# Mutating an antibody Fv against a Bacillus dUTP diphosphatase

The target was a Bacillus dUTP diphosphatase, an enzyme that hydrolyses dUTP. Its site comprised helices and adjoining loops with both hydrophobic and charged side chains.

Target sequence: MQKRRSPREVILEEYVDGFHFILSLGLYIEYDRYIDEIKNHYRSNSHNYRYSSLTKQFIMIYDAALNFAIRDALYKKLFTLYLCLGDMLGFTHAEIGQAYMKKNEVNHQRQDFS

Starting Fv: VH: QVQLQESGPGLVKPSETLSLTCTVSGFSISNRRWHWVRQAPGKGLEWLGVIAALGITNYNTPFTSRLTISVDTSKNQFSLKLSSVTAADTAVYYCARIGSFGGQHWGQGTLVTVSS VL: EIVLTQSPDFQSVTPKEKVTITCRASQSVENYLHWYQQKPDQSPKLLIKHASTLASGIPSRFSGSGSGTDFTLTINSLEAEDAATYYCQQVYSSTYTFGQGTKLEIK

Co-folded model of the target and the binder:
Amino acid sequence: MQKRRSPREVILEEYVDGFHFILSLGLYIEYDRYIDEIKNHYRSNSHNYRYSSLTKQFIMIYDAALNFAIRDALYKKLFTLYLCLGDMLGFTHAEIGQAYMKKNEVNHQRQDFS
Amino acid sequence: QVQLQESGPGLVKPSETLSLTCTVSGFSISNRRWHWVRQAPGKGLEWLGVIAALGITNYNTPFTSRLTISVDTSKNQFSLKLSSVTAADTAVYYCARIGSFGGQHWGQGTLVTVSS
Amino acid sequence: EIVLTQSPDFQSVTPKEKVTITCRASQSVENYLHWYQQKPDQSPKLLIKHASTLASGIPSRFSGSGSGTDFTLTINSLEAEDAATYYCQQVYSSTYTFGQGTKLEIK
Repeated sequence: MQKRRSPREVILEEYVDGFHFILSLGLYIEYDRYIDEIKNHYRSNSHNYRYSSLTKQFIMIYDAALNFAIRDALYKKLFTLYLCLGDMLGFTHAEIGQAYMKKNEVNHQRQDFS
Repeated sequence: QVQLQESGPGLVKPSETLSLTCTVSGFSISNRRWHWVRQAPGKGLEWLGVIAALGITNYNTPFTSRLTISVDTSKNQFSLKLSSVTAADTAVYYCARIGSFGGQHWGQGTLVTVSS
Repeated sequence: EIVLTQSPDFQSVTPKEKVTITCRASQSVENYLHWYQQKPDQSPKLLIKHASTLASGIPSRFSGSGSGTDFTLTINSLEAEDAATYYCQQVYSSTYTFGQGTKLEIK
């Protein structure tokens, strides 16, 4: 069994964990019927939600996430900020999707074993 | 099937504290937002406040000094306390789940009268 | 702080007619606006969510439109059972304010 992952692979795994959380918040507020609004918001606003540094991007994500606790309207801003983080880290949407599906397969296998 | 049911005293004396509990069934109260709304007789709907995950609350501005909303996850309940009540606080009180995108659930409402 | 103003406050309407009720917000709420129907001694019933999405089980004669500050609830062919008070509600801000209500009666 290989023990070593590249720094990029470690960062992608952490990003996917956060992405899973963002998606679970969307399911919690039942946003799935409004997926086109999220796509349109990202497409139209990504330049306004991509900040000058990773540190700033994380601060804006945390601020949106904390205020989301009492304000559903912040979901598409939160999602857009998070997608922009992925862009800044150099990940493609295809890479993110593949890593997300791989993580779900591992979790499913563990549940079946139990 | 989700159901919300208000409970508590229907009569409260002026200057005392109005206390209501909403019991939620068919749905976990954890990691959801829960609202209180009231309606004075013959008047419109008035949003009072919300409690969210981690006990984070937000209250309508006129009520910030008098209103406390709390949650008891072990009993699947959330509660309202409104202190220093007057006749103006006489209303039907509703507990509700109000989603921006998703489903909504409302209790049947309970009348609370503030009277000597 | 977001104020919702409905028009009209009251309307008496003949069955089968088209009815429109408006809701104007003091600042943009984007499309985060709900419409409710309330009959005497009943809880509010969600009609339209998110400005234009028909809630489950609501007849297709109800529709909603608008975004930003100006919203409309439409009943295309009024039925007798539609006599009620109607409320808009914004869910855009951290406080979920209601309009003052529009009472609809049958002539």

The Fv faced two target stretches, around Y28 to E37 and F68 to K76. Binder residues carry H: or L: for the heavy or light chain, target residues have no prefix, and numbering is sequential along each chain. All structures and changes in binding were predicted, and none was measured.

## 1. H:V50A/L:S94A

H:V50 had no lasting target contact, and L:S94 lay against I70. With both mutated to alanine, the variant ranked far worse than the starting design, which was kept. No reliable binding geometry emerged, so the cause remained unclear.

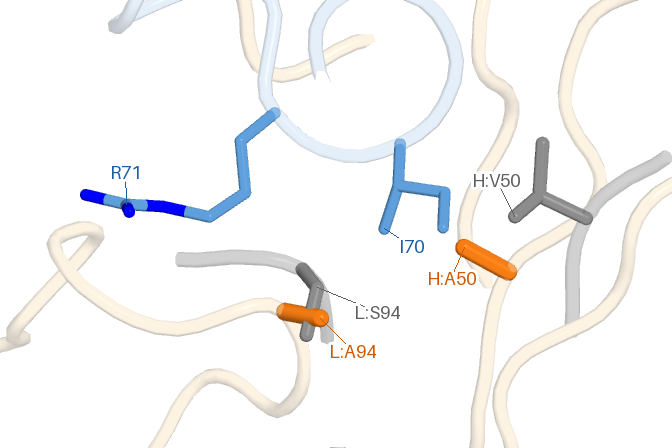
H:V50A/L:S94A is shown with old side chains in gray, new ones in orange, and target I70 and R71 in blue. Dashes in these pictures mark polar contacts in a single prediction; the discussion ignores those that don't recur across predictions.

## 2. H:G99L

Leucine replaced a CDR-H3 glycine that made no consistent contact. The mutation was predicted to be advantageous and was carried forward. H:L99 packed against I29 and E30, and H:F101 gained a backbone hydrogen bond to Y34, although CDR-H1 lost contacts with Y28 and F68. The leucine probably buried surface that glycine had left uncovered.

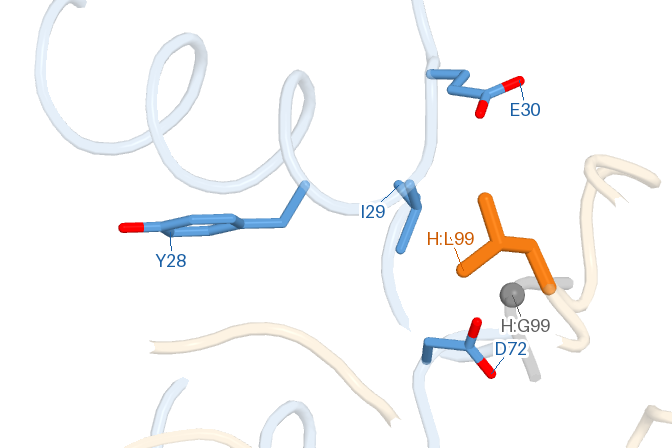
H:G99L is shown with target Y28, I29, E30 and D72.

## 3. L:N31G/L:Y32R/L:Y96F

L:N31 had hydrogen-bonded to E37 and L:Y96 to D72, while L:Y32 lay on A73 and K76 and bonded to the A73 backbone. The variant was a far poorer predicted binder than the best design so far and was dropped. L:R32 formed a salt bridge with E37, but the original hydrogen bonds disappeared, as did polar links from H:R33 and H:S100 to D72. The new charge pair apparently could not offset these losses.

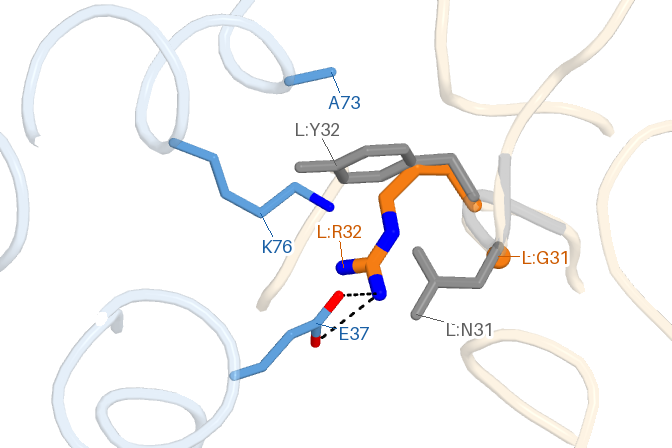
L:N31G/L:Y32R is shown with target E37, A73 and K76.

## 4. H:R33H/H:S100E

Both original residues engaged D72, H:R33 by a salt bridge and H:S100 by hydrogen bonds. The variant ranked far worse and was discarded. The model could not place it with confidence. Removing a positive charge and adding a negative one beside an aspartate may have been responsible.

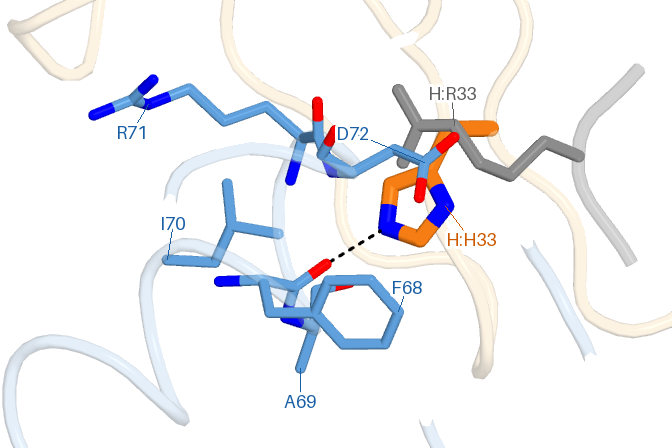
H:R33H is shown with target F68 to D72.

## 5. H:G103A

This mutation added a methyl group to a CDR-H3 glycine that only grazed E30. It was predicted to be tolerated, ranking about the same, and was not adopted. Alanine merely brushed E30 and target R33, which may explain the lack of effect.

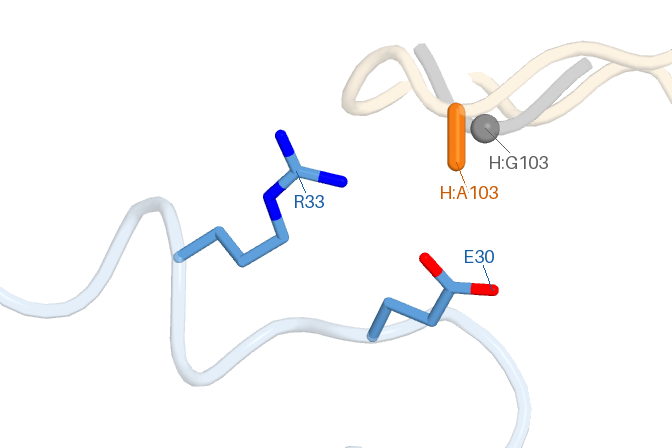
H:G103A is shown with target E30 and R33.

## 6. H:R33K/H:S100R/L:Y92L

H:R33 and H:S100 had held D72, and L:Y92 in CDR-L3 had packed against and hydrogen-bonded to R71. By the model, the variant was far less likely to bind, and it was set aside. Without a dependable structure, no single mutation could be blamed, though arginine may have been too large for the serine's place.

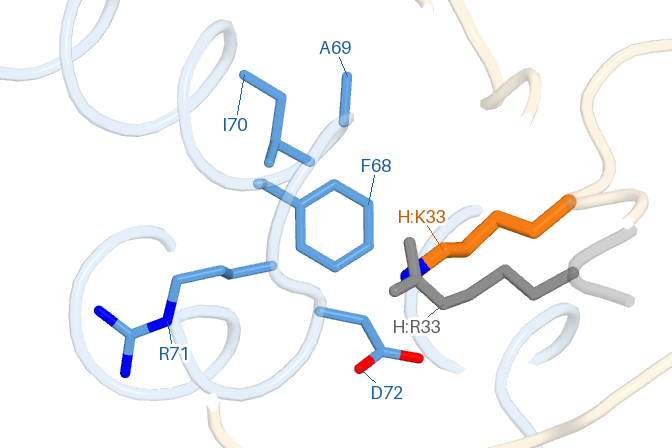
H:R33K is shown with target F68 to D72.

## 7. H:R33K/H:G103A

Besides its salt bridge to D72, H:R33 in CDR-H1 had bonded to the A69 backbone, while H:G103 sat at the edge of E30. The pair ranked better and became part of the best design so far.

H:K33 kept the salt bridge, packed against I70 and bonded to its backbone. H:I56 and H:N58 also gained contact with I70, although L:S94 lost it. Because H:G103A alone had been neutral, lysine probably supplied the gain, perhaps by retaining the charge while letting the heavy chain settle around I70. This also pointed to the other mutations as the problem in variant 6.

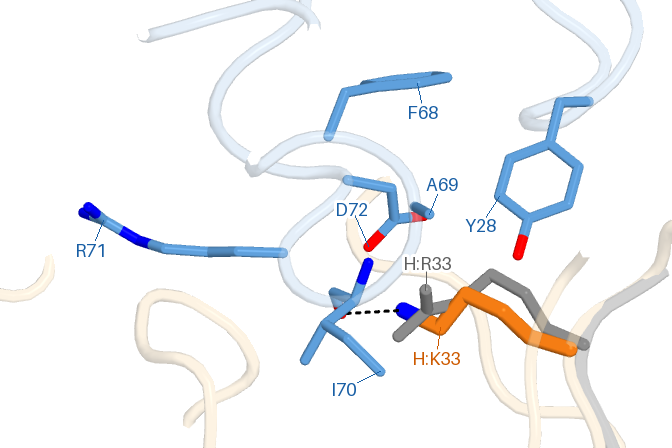
H:R33K is shown with target Y28 and F68 to D72.

## 8. H:I56L/H:T57F/H:R97N

In CDR-H2, H:I56 had rested on I70 and H:T57 had scarcely reached it. H:R97 in CDR-H3 had formed a salt bridge with E30. The variant was a better predicted binder, and all three mutations were retained.

H:L56 stayed on I70, H:F57 remained peripheral, and H:N97 had no persistent contact. Packing appeared between H:K33 and A69, H:L99 and D72, and H:F101 and Y31, while some contacts with I70 and E30 lapsed. The adjusted fit may have outweighed the lost salt bridge, but the mutations' contributions could not be separated.

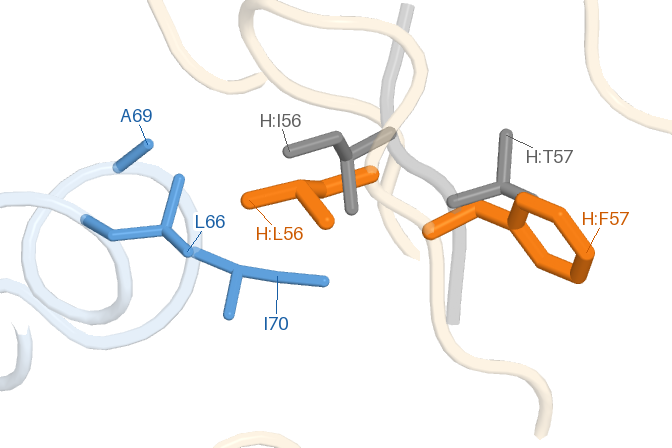
H:I56L/H:T57F is shown with target L66, A69 and I70, with the old binder laid onto the new pose.

## 9. L:V91L/L:S94W

In CDR-L3, L:V91 had skimmed A73, and L:S94 was again in contact with I70. Enlarging both was predicted to be severely damaging, and neither mutation was kept. L:W94 reached N67, I70 and R71, but L:L91 made no stable contact, and heavy-chain packing was lost at I70, D72 and I38. The bulky indole may have displaced the heavy chain.

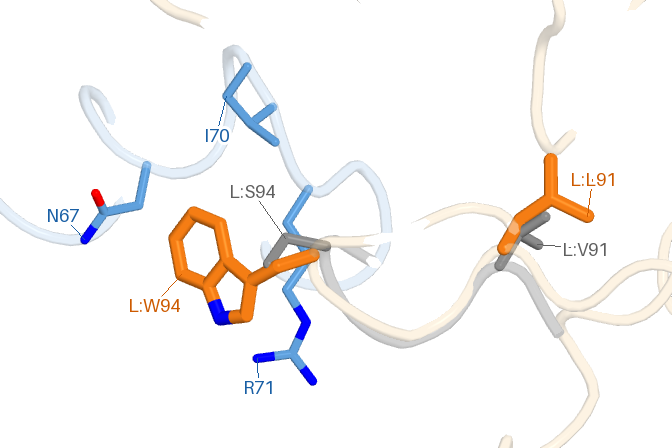
L:V91L/L:S94W is shown with target N67, I70 and R71.

## 10. H:F57T/H:A103L

H:F57 had only marginal contact with I70, and H:A103 now lay against E30. The variant ranked far worse and was rejected. The new residues made much the same contacts, which did not explain the drop. However, the packing that H:K33, H:L99 and H:F101 had gained in variant 8 vanished, suggesting an indirect effect of either mutation.

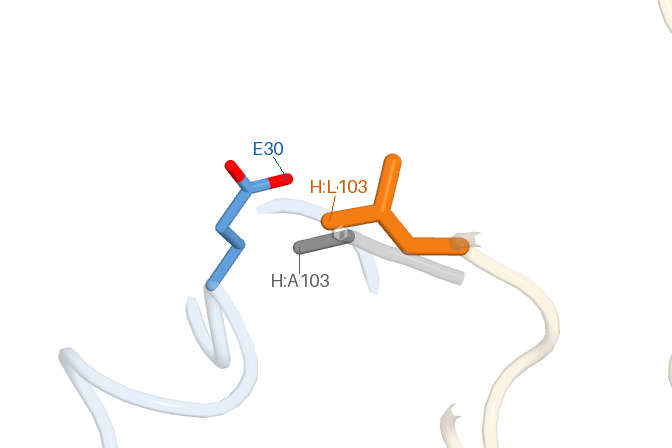
H:A103L is shown with target E30.

## 11. H:L99Q

H:L99 had nestled against Y28, I29 and D72. Glutamine made the Fv a far poorer predicted binder, so leucine stayed. H:Q99 made only glancing contacts with those residues and E30, and its neighbours lost packing on A73 and I38. This isolated mutation suggested that the position needed a hydrophobic side chain, for which a polar amide of similar size was no substitute.

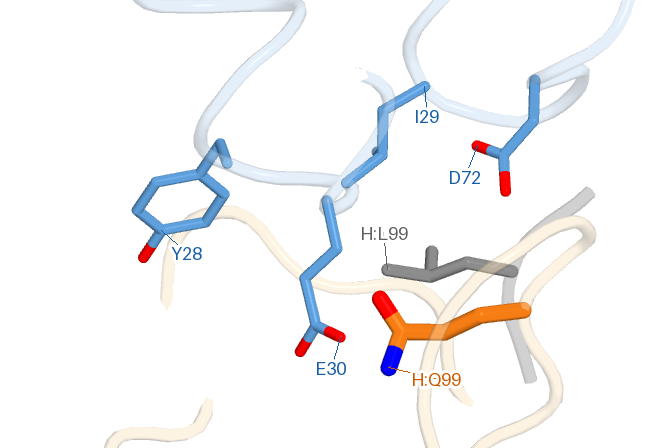
H:L99Q is shown with target Y28, I29, E30 and D72.

## 12. H:S100Y/L:K49Q

H:S100 had hydrogen-bonded to D72 and touched A73, while framework residue L:K49 lay near the like charge of target R33. The combination ranked far worse and was not retained. L:Q49 bonded to Y34, H:Y100 bonded to E37 instead of D72, and H:K33, H:V50 and H:A52 lost their packing on I70. Tyrosine probably did not fit beside D72, masking any benefit from relieving the repulsion.

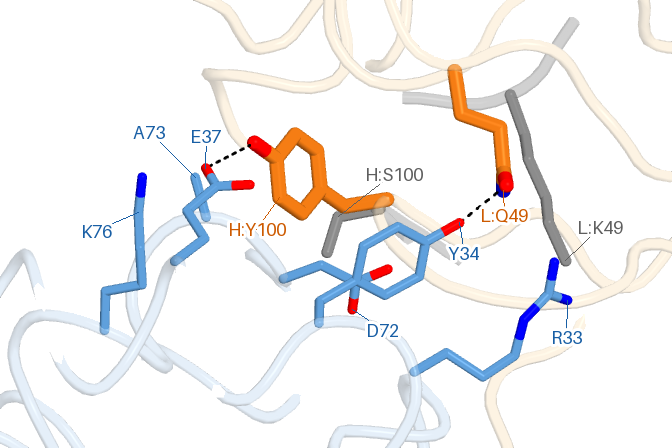
H:S100Y/L:K49Q is shown with target R33, Y34, E37, D72, A73 and K76.

## 13. H:L99Y/L:Y32F/L:T53W

H:L99 had contacted Y28, I29 and D72, and L:Y32 had covered A73 and K76. L:T53 in CDR-L2 had touched target R33 and bonded to Y34. The variant was less likely to bind, by the model, and was dropped. The new rings kept the same partners, but the mutated light-chain residues lost their hydrogen bonds to A73 and Y34, and H:F101 lost Y31 and I38. Either loss could have contributed.

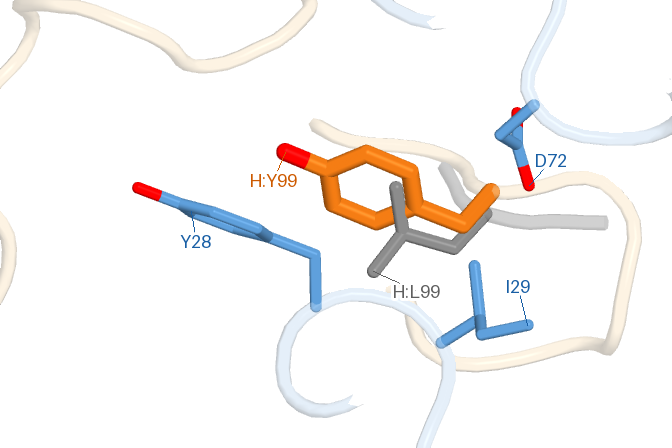
H:L99Y is shown with target Y28, I29 and D72.

## 14. H:F57T/H:F101Y

H:F101 had sat among I29, Y31, Y34 and I38, whereas H:F57 hardly met I70. The mutations were predicted to be strongly damaging and were discarded. H:Y101 kept I29 and Y34 and made a backbone hydrogen bond to the latter, but lost Y31 and I38. A hydroxyl may have suited this hydrophobic pocket poorly. Yet H:F57T also featured in variant 10 and could have contributed to both declines.

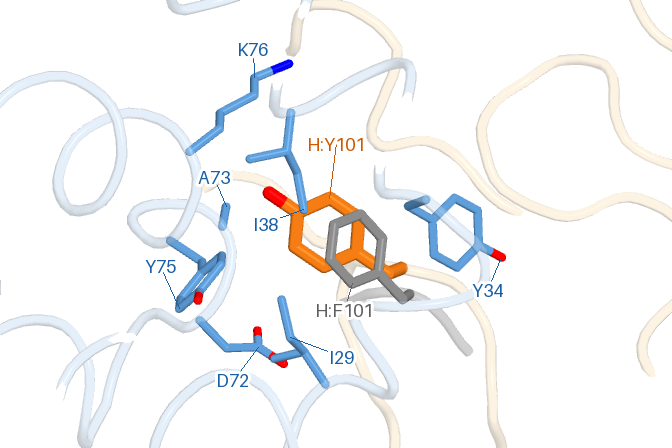
H:F101Y is shown with target residues including I29, Y34, I38 and D72.

## 15. H:L99Y/H:S100N/L:Y32M

H:L99 had packed against Y28, I29 and D72, H:S100 had bonded to D72, and L:Y32 had engaged A73 and K76. The variant ranked far worse, leaving the best design so far unchanged. H:Y99 lost Y28, H:N100 held D72 only by a backbone hydrogen bond, and L:M32 kept only its packing on A73. Weaker anchoring around D72 and A73 was a plausible cause.

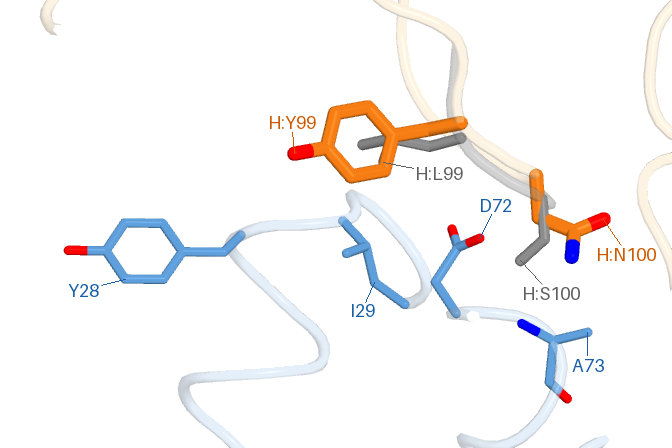
H:L99Y/H:S100N is shown with target Y28, I29, D72 and A73.

## Final design and target preferences

Variant 8 was the best overall, carrying H:R33K/H:I56L/H:T57F/H:R97N/H:G99L/H:G103A. It ranked far better than the start, and its interface was predicted with confidence.

Final Fv: VH: QVQLQESGPGLVKPSETLSLTCTVSGFSISNRKWHWVRQAPGKGLEWLGVIAALGLFNYNTPFTSRLTISVDTSKNQFSLKLSSVTAADTAVYYCANILSFGAQHWGQGTLVTVSS VL: EIVLTQSPDFQSVTPKEKVTITCRASQSVENYLHWYQQKPDQSPKLLIKHASTLASGIPSRFSGSGSGTDFTLTINSLEAEDAATYYCQQVYSSTYTFGQGTKLEIK

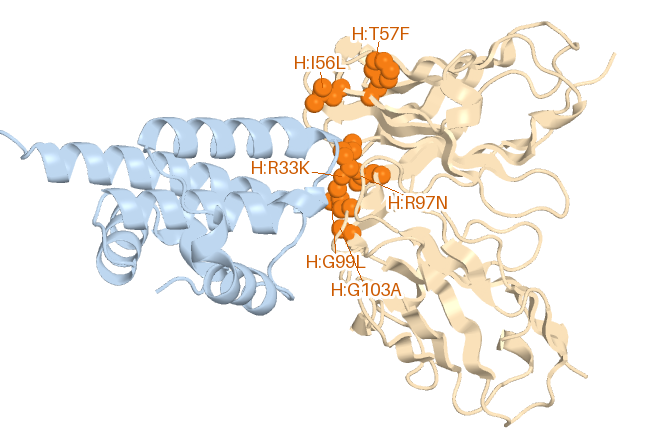
The final complex is shown with the target in pale blue, the binder in pale orange, and side chains that differ from the start as orange spheres.

The predictions favored a compact polar grip on D72, with lysine at H:33 supplying the salt bridge and a small serine at H:100 the hydrogen bonds. Around it they favored hydrophobic packing: leucine at H:99 against Y28 and I29, phenylalanine at H:101 among I29, Y31, Y34 and I38, and H:V50, H:A52 and H:L56 around I70. In the light chain, the preferred design combined packing with hydrogen bonds from L:Y32 to A73, L:Y92 to R71, L:H50 to E37 and L:T53 to Y34, and paired L:E30 with K76. A salt bridge to target E30 was dispensable.

The clearest predicted liability was polar glutamine at H:99. On evidence from combined mutations only, the predictions also disfavored larger residues at H:100, added bulk at L:91, L:94 or H:103, tyrosine at H:99 or H:101, loss of the positive charge at H:33, and replacement of L:Y32 or H:F57.